# Shaping a minibinder against a bacterial quinone reductase

Our target is NAD(P)H dehydrogenase (quinone) from Paenibacillus.

Target sequence: MSIVITGANGQLGSLVIQELLQRIDAKQIIACIRDAERGKSLEELGIELRYCDYDRPESLPAALRGAKQLLFISSSHQDDTVRLLQHERVIEAAKQAQVQHIAYTSFAYAEQGSISLTQLHVNTERAIAASGIPYTIFRNALYTDIVKAFGLDAAIASGELVVPPGEWTFNTVTREDLAAAIAAVLCEPLNQGRSYELTASQSWTMEDLSAAISELAGKTISVRRDAQMKHWIFGFLSQINTASTSNDLQTVLGRPSRSLKETLRQFVEDTKGI

Starting binder: MNDFFQYFLKAAEFYKKHPGLDLDEALEEADEIYGFDPESREQFLELFSNPKSGEEFKEAVEKAKREYRELFLAED

Computed backbone of the complex, before any changes:
Amino acid sequence: MSIVITGANGQLGSLVIQELLQRIDAKQIIACIRDAERGKSLEELGIELRYCDYDRPESLPAALRGAKQLLFISSSHQDDTVRLLQHERVIEAAKQAQVQHIAYTSFAYAEQGSISLTQLHVNTERAIAASGIPYTIFRNALYTDIVKAFGLDAAIASGELVVPPGEWTFNTVTREDLAAAIAAVLCEPLNQGRSYELTASQSWTMEDLSAAISELAGKTISVRRDAQMKHWIFGFLSQINTASTSNDLQTVLGRPSRSLKETLRQFVEDTKGI
Amino acid sequence: MNDFFQYFLKAAEFYKKHPGLDLDEALEEADEIYGFDPESREQFLELFSNPKSGEEFKEAVEKAKREYRELFLAED
């Protein structure tokens, strides 16, 4: 049984590989990478490397050959038109290589979004379904990392978390929990047409965030809504479904996903890291 | 256009390719090419730290790219 992974050197892909290594032999894992130097640590773990460049479509069928499962991690190009072309090339190569199953990293509730990011994922899911290849879709929630753009250091210093007007509600998960769930599913019998909404079972508010950072900082930090606060991320977030919940992640994990506070505590420990 | 991040990236690429234009000229041309109206552009620039010079604009673009990659992309 071989699991071929695109995006293996990325933040999510490397975590999935770590989780897989707890479940299967490294010889069953094949990492598709563009740059061999970035794959050296994977090779040292016994993982086979294959050259894979989305901008050289002729490289893709050989990279995917023999895959019982392909974990197709969505590409990282910042232009979503280019990303869709890259995704179409991967799907076509999977057909040519006779890949037996595609597992794709999509986006939670993408059909309810109105931006190119969500359209990319909807169009990729449709292309996978049209390919005739058996498939699984992992619809991932926003990463809890989004809070890093909310000015937490300034909020701690001033005592105020400043946000634009509105009732901001978020469902977020860690890359670590997503990776554990993805690895668990990949190690089970093939899933046929199944979609998972990999979100936390509960959403959180700006008041929940403020309370969590208050506890960690040992001081009261309150939320202030200010119409003059302008940052592109809030405009972006207002155009997607940030808040809907599902129990799929908790069910696959067999435990609750990490809480907002647990995740913030880990961020503090990582920045202090030795 | 509701996808300000994608527009911002396209405008930045246009500006980089046309070094003879100042920022305002480059953005006006990019608006025409990509169908972005001037009122929407003013509102969107506020979301990206309201840059006033070509150098401030380049810095805003690189900051937004880093944030987007870190916060929203699975592969990087």

Every structure and binding change here comes from computation, with no lab measurement.

## The fourth helix and the tail

We begin with Leu71Arg, in the binder's fourth helix, where leucine rests against the target's Asp145 and Ile146. This swap is predicted to yield a far looser binder, so we keep the starting design as our baseline. The variant has no reliable placement to inspect. Perhaps arginine is too long for the space, even with an acid nearby.

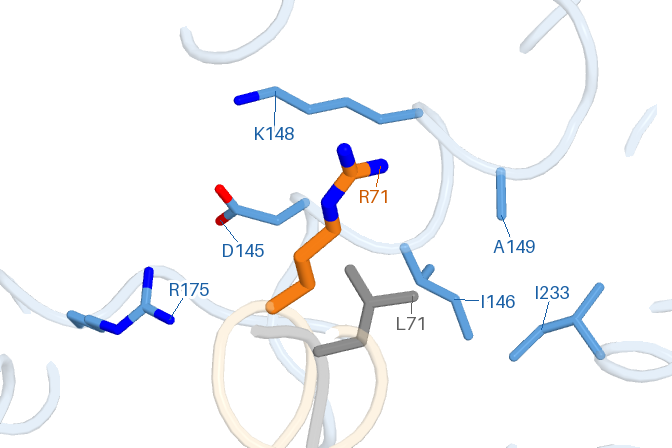
Leu71Arg near the target's Asp145 and Ile146, with the old side chain gray, the new one orange and target residues blue. Only one of the repeated predictions is pictured each time, with dashes for its possible hydrogen bonds; the discussion ignores those that don't recur across predictions.

In the same helix, take Lys65Leu. The lysine lies against the target's Gln78 and shares a backbone hydrogen bond with it. Predicted affinity stays about level, and the baseline stands. Leucine keeps the packing without the bond, suggesting that neither that bond nor the positive charge is essential.

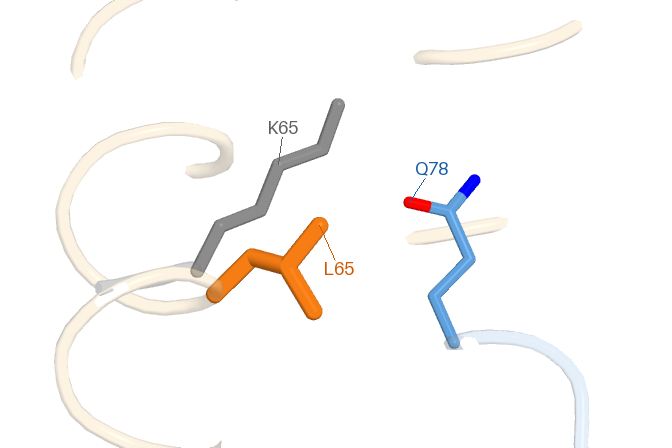
Lys65Leu beside the target's Gln78.

Leu73Pro takes us into the binder's tail, where leucine touches the target's Ser76 and its backbone bonds to Arg175. The model says the interface is about as strong as before, so we pass over this swap. Proline leans on the target's Tyr143 instead, and nearby gains and losses may simply cancel.

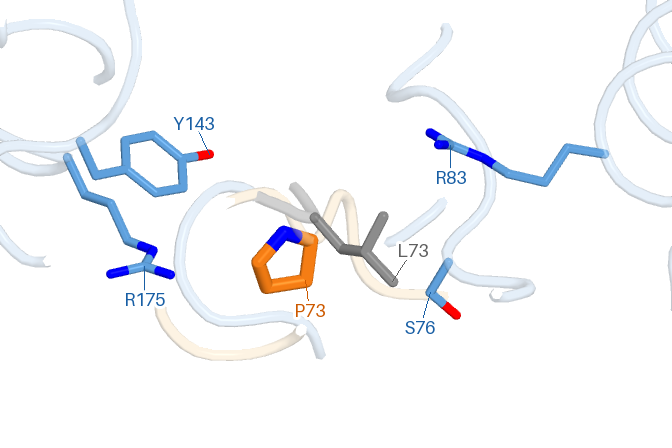
Leu73Pro among the target's Ser76, Tyr143 and Arg175.

Further along is Glu75Gln, replacing a glutamate that rests on the target's Ser76. With it in place, the binder is expected to match the baseline, which we retain. Glutamine hydrogen-bonds to the target's Tyr54 and the backbone of its Ile73 and Ser74. Extra bonds need not pay, possibly because these groups must give up water to form them.

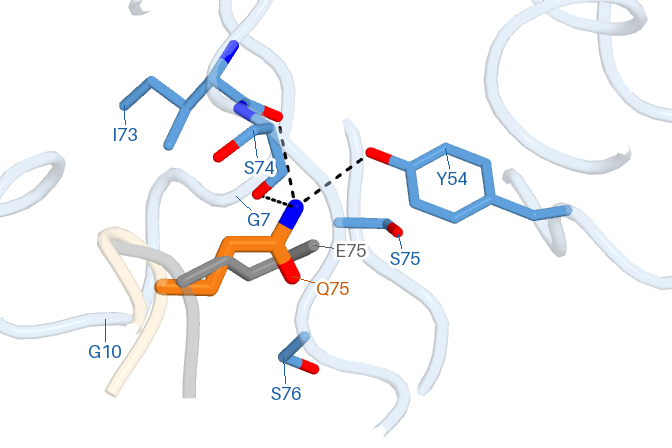
Glu75Gln with the target's Tyr54, Ile73, Ser74 and Ser76.

Next door, Ala74Asn changes a tail residue that only grazes the target, near Gln11, Leu12 and Tyr143. The swap yields a tighter binder in the prediction, and this becomes our baseline. Asparagine packs against the target's Leu12 and hydrogen-bonds to Tyr143 and Arg175. A short amide seems to reach partners that alanine cannot, and the binder's Leu73 and Asp76 also gain contacts.

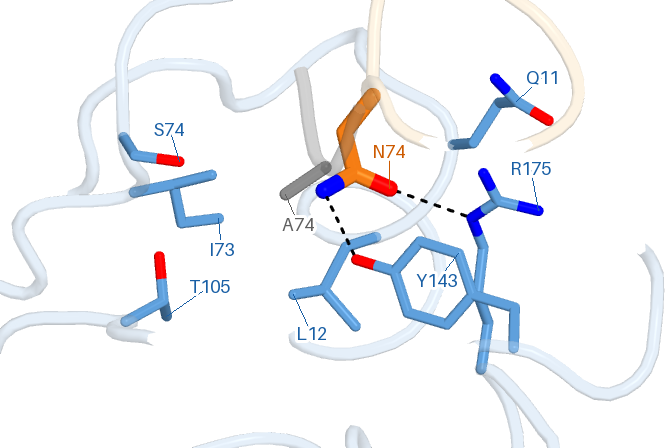
Ala74Asn near the target's Leu12, Tyr143 and Arg175.

Now Leu73Gly. At this point the leucine touches the target's Ser76 and Gln78, with backbone bonds to Gln11 and Arg175. Computed affinity is essentially flat, and we keep leucine. Glycine holds only the Arg175 bond. Taken with proline, this suggests that the leucine side chain contributes little.

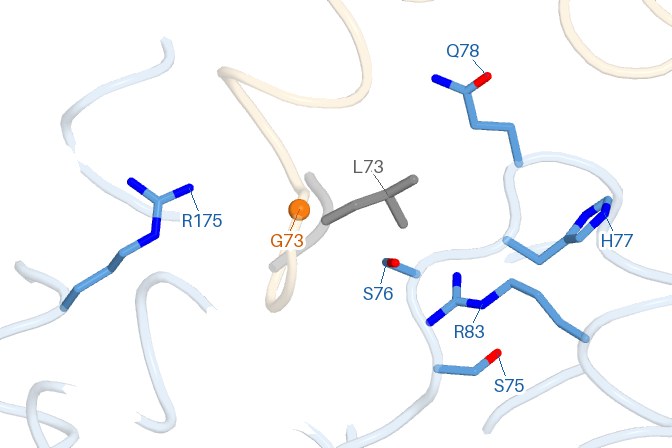
Leu73Gly with the target's Ser76, Gln78 and Arg175.

Back in the fourth helix, Leu71Ala replaces the leucine lying on the target's Asp145 and Ile146. The model says this greatly strengthens the interface, and we carry it forward alongside Asn74. Alanine touches only Ile146, while the binder's Glu67 now reaches the target's Ala149, and its Phe72 reaches Leu117. A small residue probably lets the helix seat better, which would also explain the arginine result.

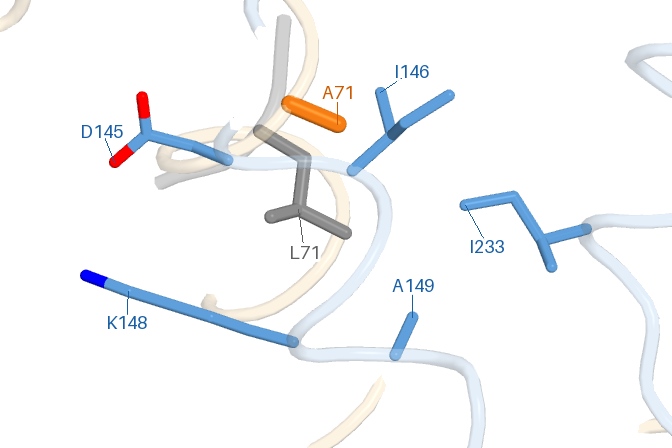
Leu71Ala beside the target's Asp145, Ile146 and Ala149.

## Around the target's Trp232 and Gln78

Phe5Tyr sits in the binder's first helix, where phenylalanine packs against the target's Trp232. With tyrosine there, predicted binding matches the baseline, so we leave the swap behind. The ring stays on Trp232, and a hydrogen bond to the target's Gln78 appears. The shared aromatic ring is probably what counts.

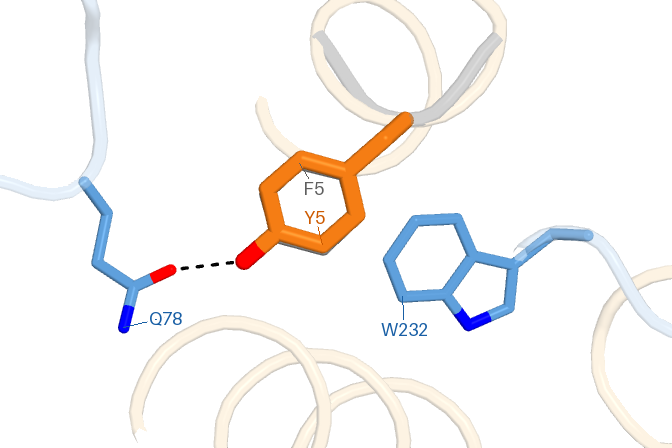
Phe5Tyr with the target's Gln78 and Trp232.

Lys65Glu reverses the charge of the fourth-helix lysine that packs and bonds with the target's Gln78. This is predicted to yield a looser binder, and lysine stays. Glutamate still touches and hydrogen-bonds to Gln78, though contacts with the target's Ile115 and Lys230 disappear elsewhere. Since neutral leucine is tolerated, I suspect the negative charge sits poorly near the target's Asp79 and Asp80.

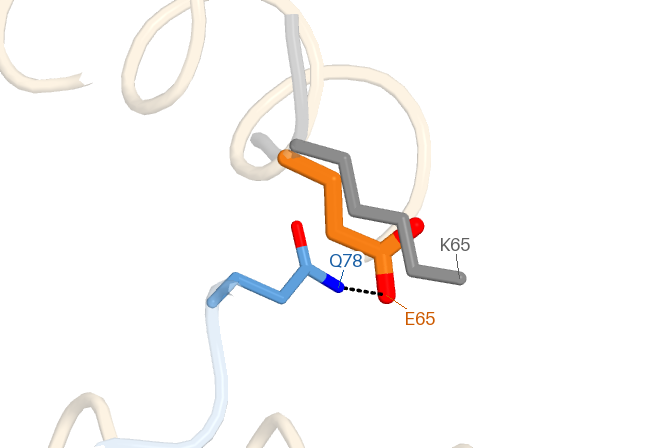
Lys65Glu beside the target's Gln78.

Then comes Phe72Arg, at the end of that helix. The ring nestles among the target's Leu117, Leu142, Trp232, Ile233, Phe236 and Leu237. Predicted affinity drops sharply, and we keep phenylalanine. The binder shifts, with arginine forming a salt bridge to the target's Asp145 but also approaching the positive Lys148 and Arg175. That bridge apparently cannot repay abandoning a hydrophobic pocket.

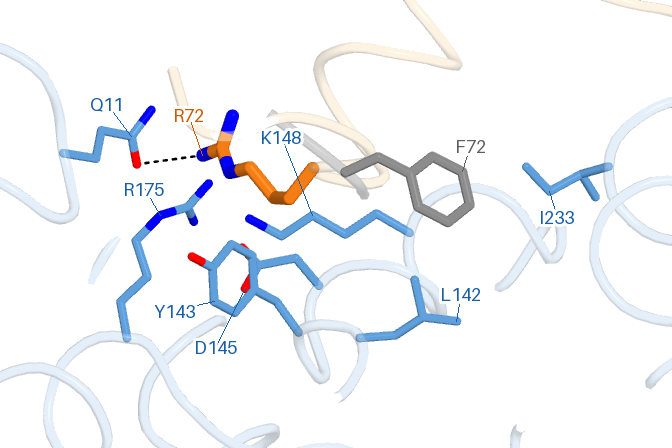
Phe72Arg with the target's Leu142, Asp145, Lys148, Arg175 and Ile233.

## The termini and the flanks

Met1Gly changes the binder's first residue, which has no lasting contact with the target. The model says interface strength hardly moves, so the baseline remains. Glycine makes a backbone hydrogen bond with the target's Ser114, but a bond at a presumably mobile chain end may be worth little.

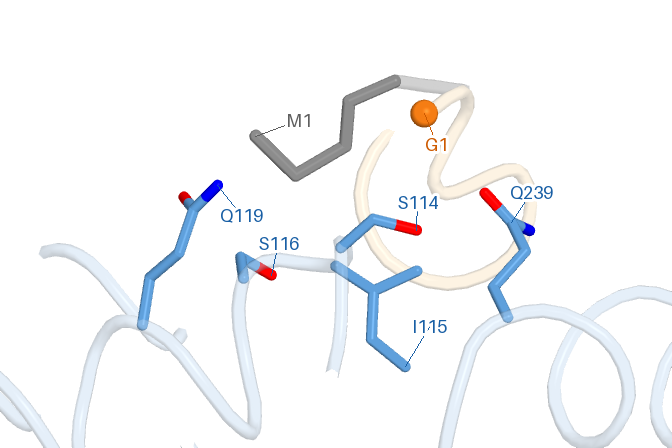
Met1Gly near the target's Ser114, Ile115 and Ser116.

Phe48Tyr+Leu73Phe alters two loop positions. The binder's Phe48 rests on the target's Trp232, while Leu73 touches Ser76 and Gln78 and bonds through its backbone to Arg175. With both swaps, the binder is expected to fall far below the baseline, and we take neither. Tyr48 stays on Trp232, but Phe73 makes only glancing contact, and the binder's Asn74 loses its bond to the target's Arg175. The bulky ring may dislodge the tail, though we cannot separate the two swaps.

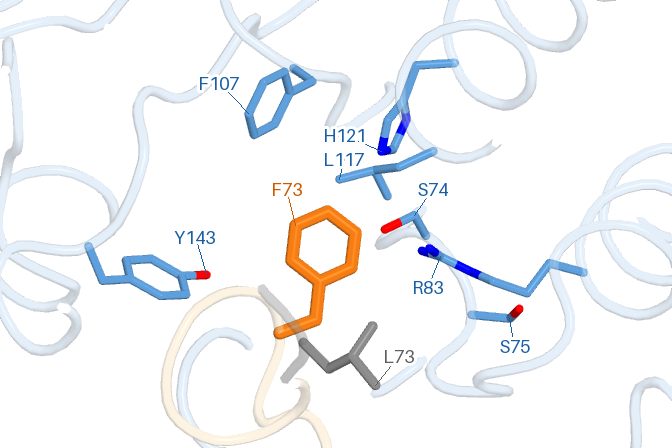
Leu73Phe near the target's Ser75, Arg83 and Tyr143.

Consider Asp3Gln+Tyr68Val. Near the binder's start, Asp3 hydrogen-bonds to the target's Ser116, touches Ile115 and sits near the like-charged Asp80. Tyr68, in the fourth helix, packs against the target's Trp232 and Phe236. The pair yields a much looser binder in the prediction and is set aside. No dependable arrangement emerges, so there are no contacts to explain it. Losing the aromatic ring is a plausible cause, but so is disturbing the Ser116 bond.

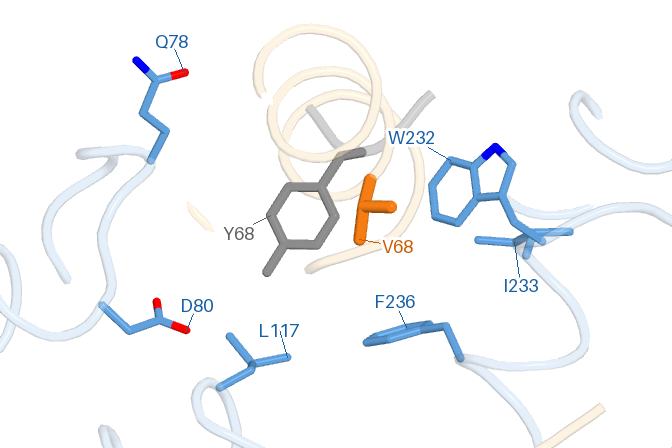
Tyr68Val with the target's Gln78, Trp232 and Phe236.

Arg69Gln changes a fourth-helix residue that leans on the target's Gln78. Computed affinity is about unchanged, and arginine stays. Glutamine merely brushes that region, so the original contact looks dispensable.

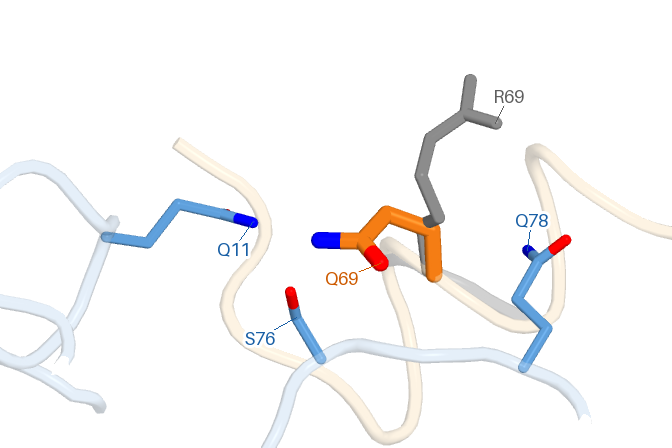
Arg69Gln near the target's Gln11, Ser76 and Gln78.

## The Trp232 face and its neighbours

In Ala64Val+Glu75Asp, the fourth-helix alanine scarcely reaches the target's Trp232, while the tail glutamate touches Ser76 and has a backbone bond with Gln11. The model says the pair strengthens the interface, and both swaps enter the baseline. Val64 packs against Trp232, Asp75 keeps only faint contacts, and the binder's Phe4 settles onto the target's Trp232, Gly235 and Phe236. Fuller hydrophobic coverage is an attractive explanation, but neither swap is tested alone.

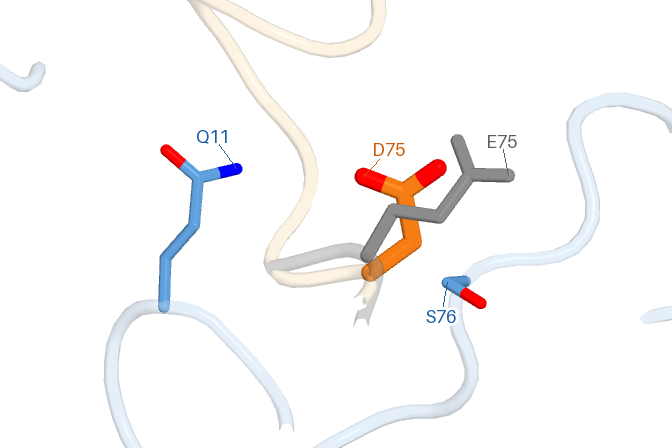
Glu75Asp beside the target's Gln11 and Ser76.

Leu47Ile lies in the binder's third helix. Leucine packs against the target's Lys230 and Trp232, and its backbone bonds to that of Trp232. With isoleucine in place, predicted binding falls far short of the baseline, so we keep leucine. Isoleucine still touches Trp232, but the backbone bond, its Lys230 contact and the binder's Phe4 packing are gone. Branching closer to the backbone may spoil a precise fit.

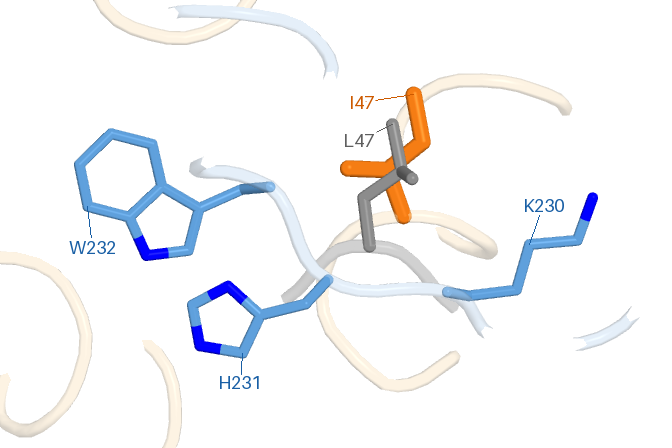
Leu47Ile with the target's Lys230, His231 and Trp232.

Now take Gln6Ser+Glu67His. In the first helix, Gln6 hydrogen-bonds to the target's Asp80 and the backbone of Gln78 and Asp80. In the fourth, Glu67 touches the target's Ala149 and bonds to His231 and Trp232. The pair is predicted to yield a far looser binder, and the baseline holds. Ser6 has no persistent contact, His67 lies against the target's Lys148 and Ala149 without those bonds, and the binder's Phe4 loses its packing. Two polar anchors go at once, so either or both could be responsible.

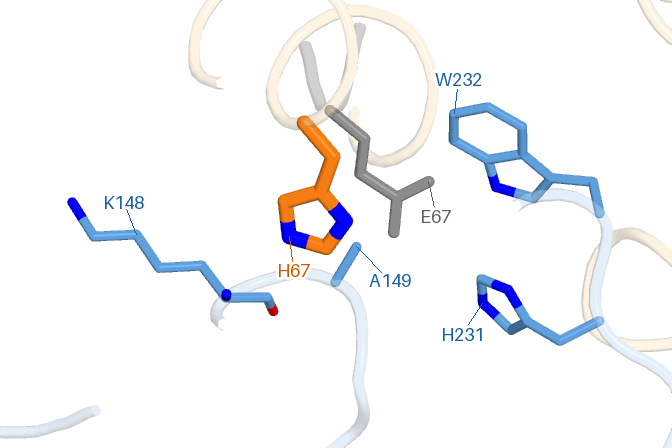
Glu67His among the target's Lys148, Ala149, His231 and Trp232.

## What this target wants

Our best design carries Ala64Val+Leu71Ala+Ala74Asn+Glu75Asp. It is predicted to bind far better than the start, with a confidently modelled interface.

Final binder: MNDFFQYFLKAAEFYKKHPGLDLDEALEEADEIYGFDPESREQFLELFSNPKSGEEFKEAVEKVKREYREAFLNDD

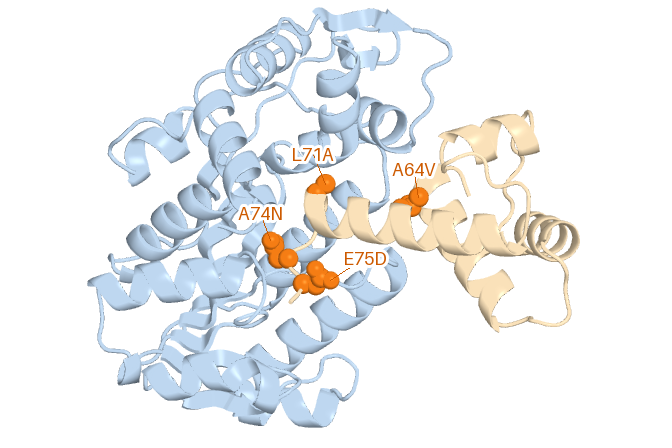
The final complex, with the target pale blue, the binder pale orange and the changed side chains as orange spheres.

The predictions favor a hydrophobic surface around the target's Trp232 and Phe236, supplied by the binder's Phe4, Phe5, Leu47, Phe48, Val64 and Tyr68. They also favor Phe72 in the adjoining pocket, a small residue at binder position 71 against the target's Ile146, and a short amide at position 74 reaching the target's Tyr143 and Arg175.

Around that core, the modelled polar links join the binder's Asp3 to the target's Ser116, Gln6 to Asp80, and Glu67 to His231 and Trp232. These look worth keeping, although they are changed only in paired swaps. Binder positions 1, 69 and 75 appear more forgiving, and 73 accepts proline or glycine.

What the predictions disfavor in the binder is arginine at 71 or 72, glutamate at 65, isoleucine at 47 and, less certainly, a bulky ring at 73. Above all, they favor side chains that fit the available space, since an added hydrogen bond alone often changes little.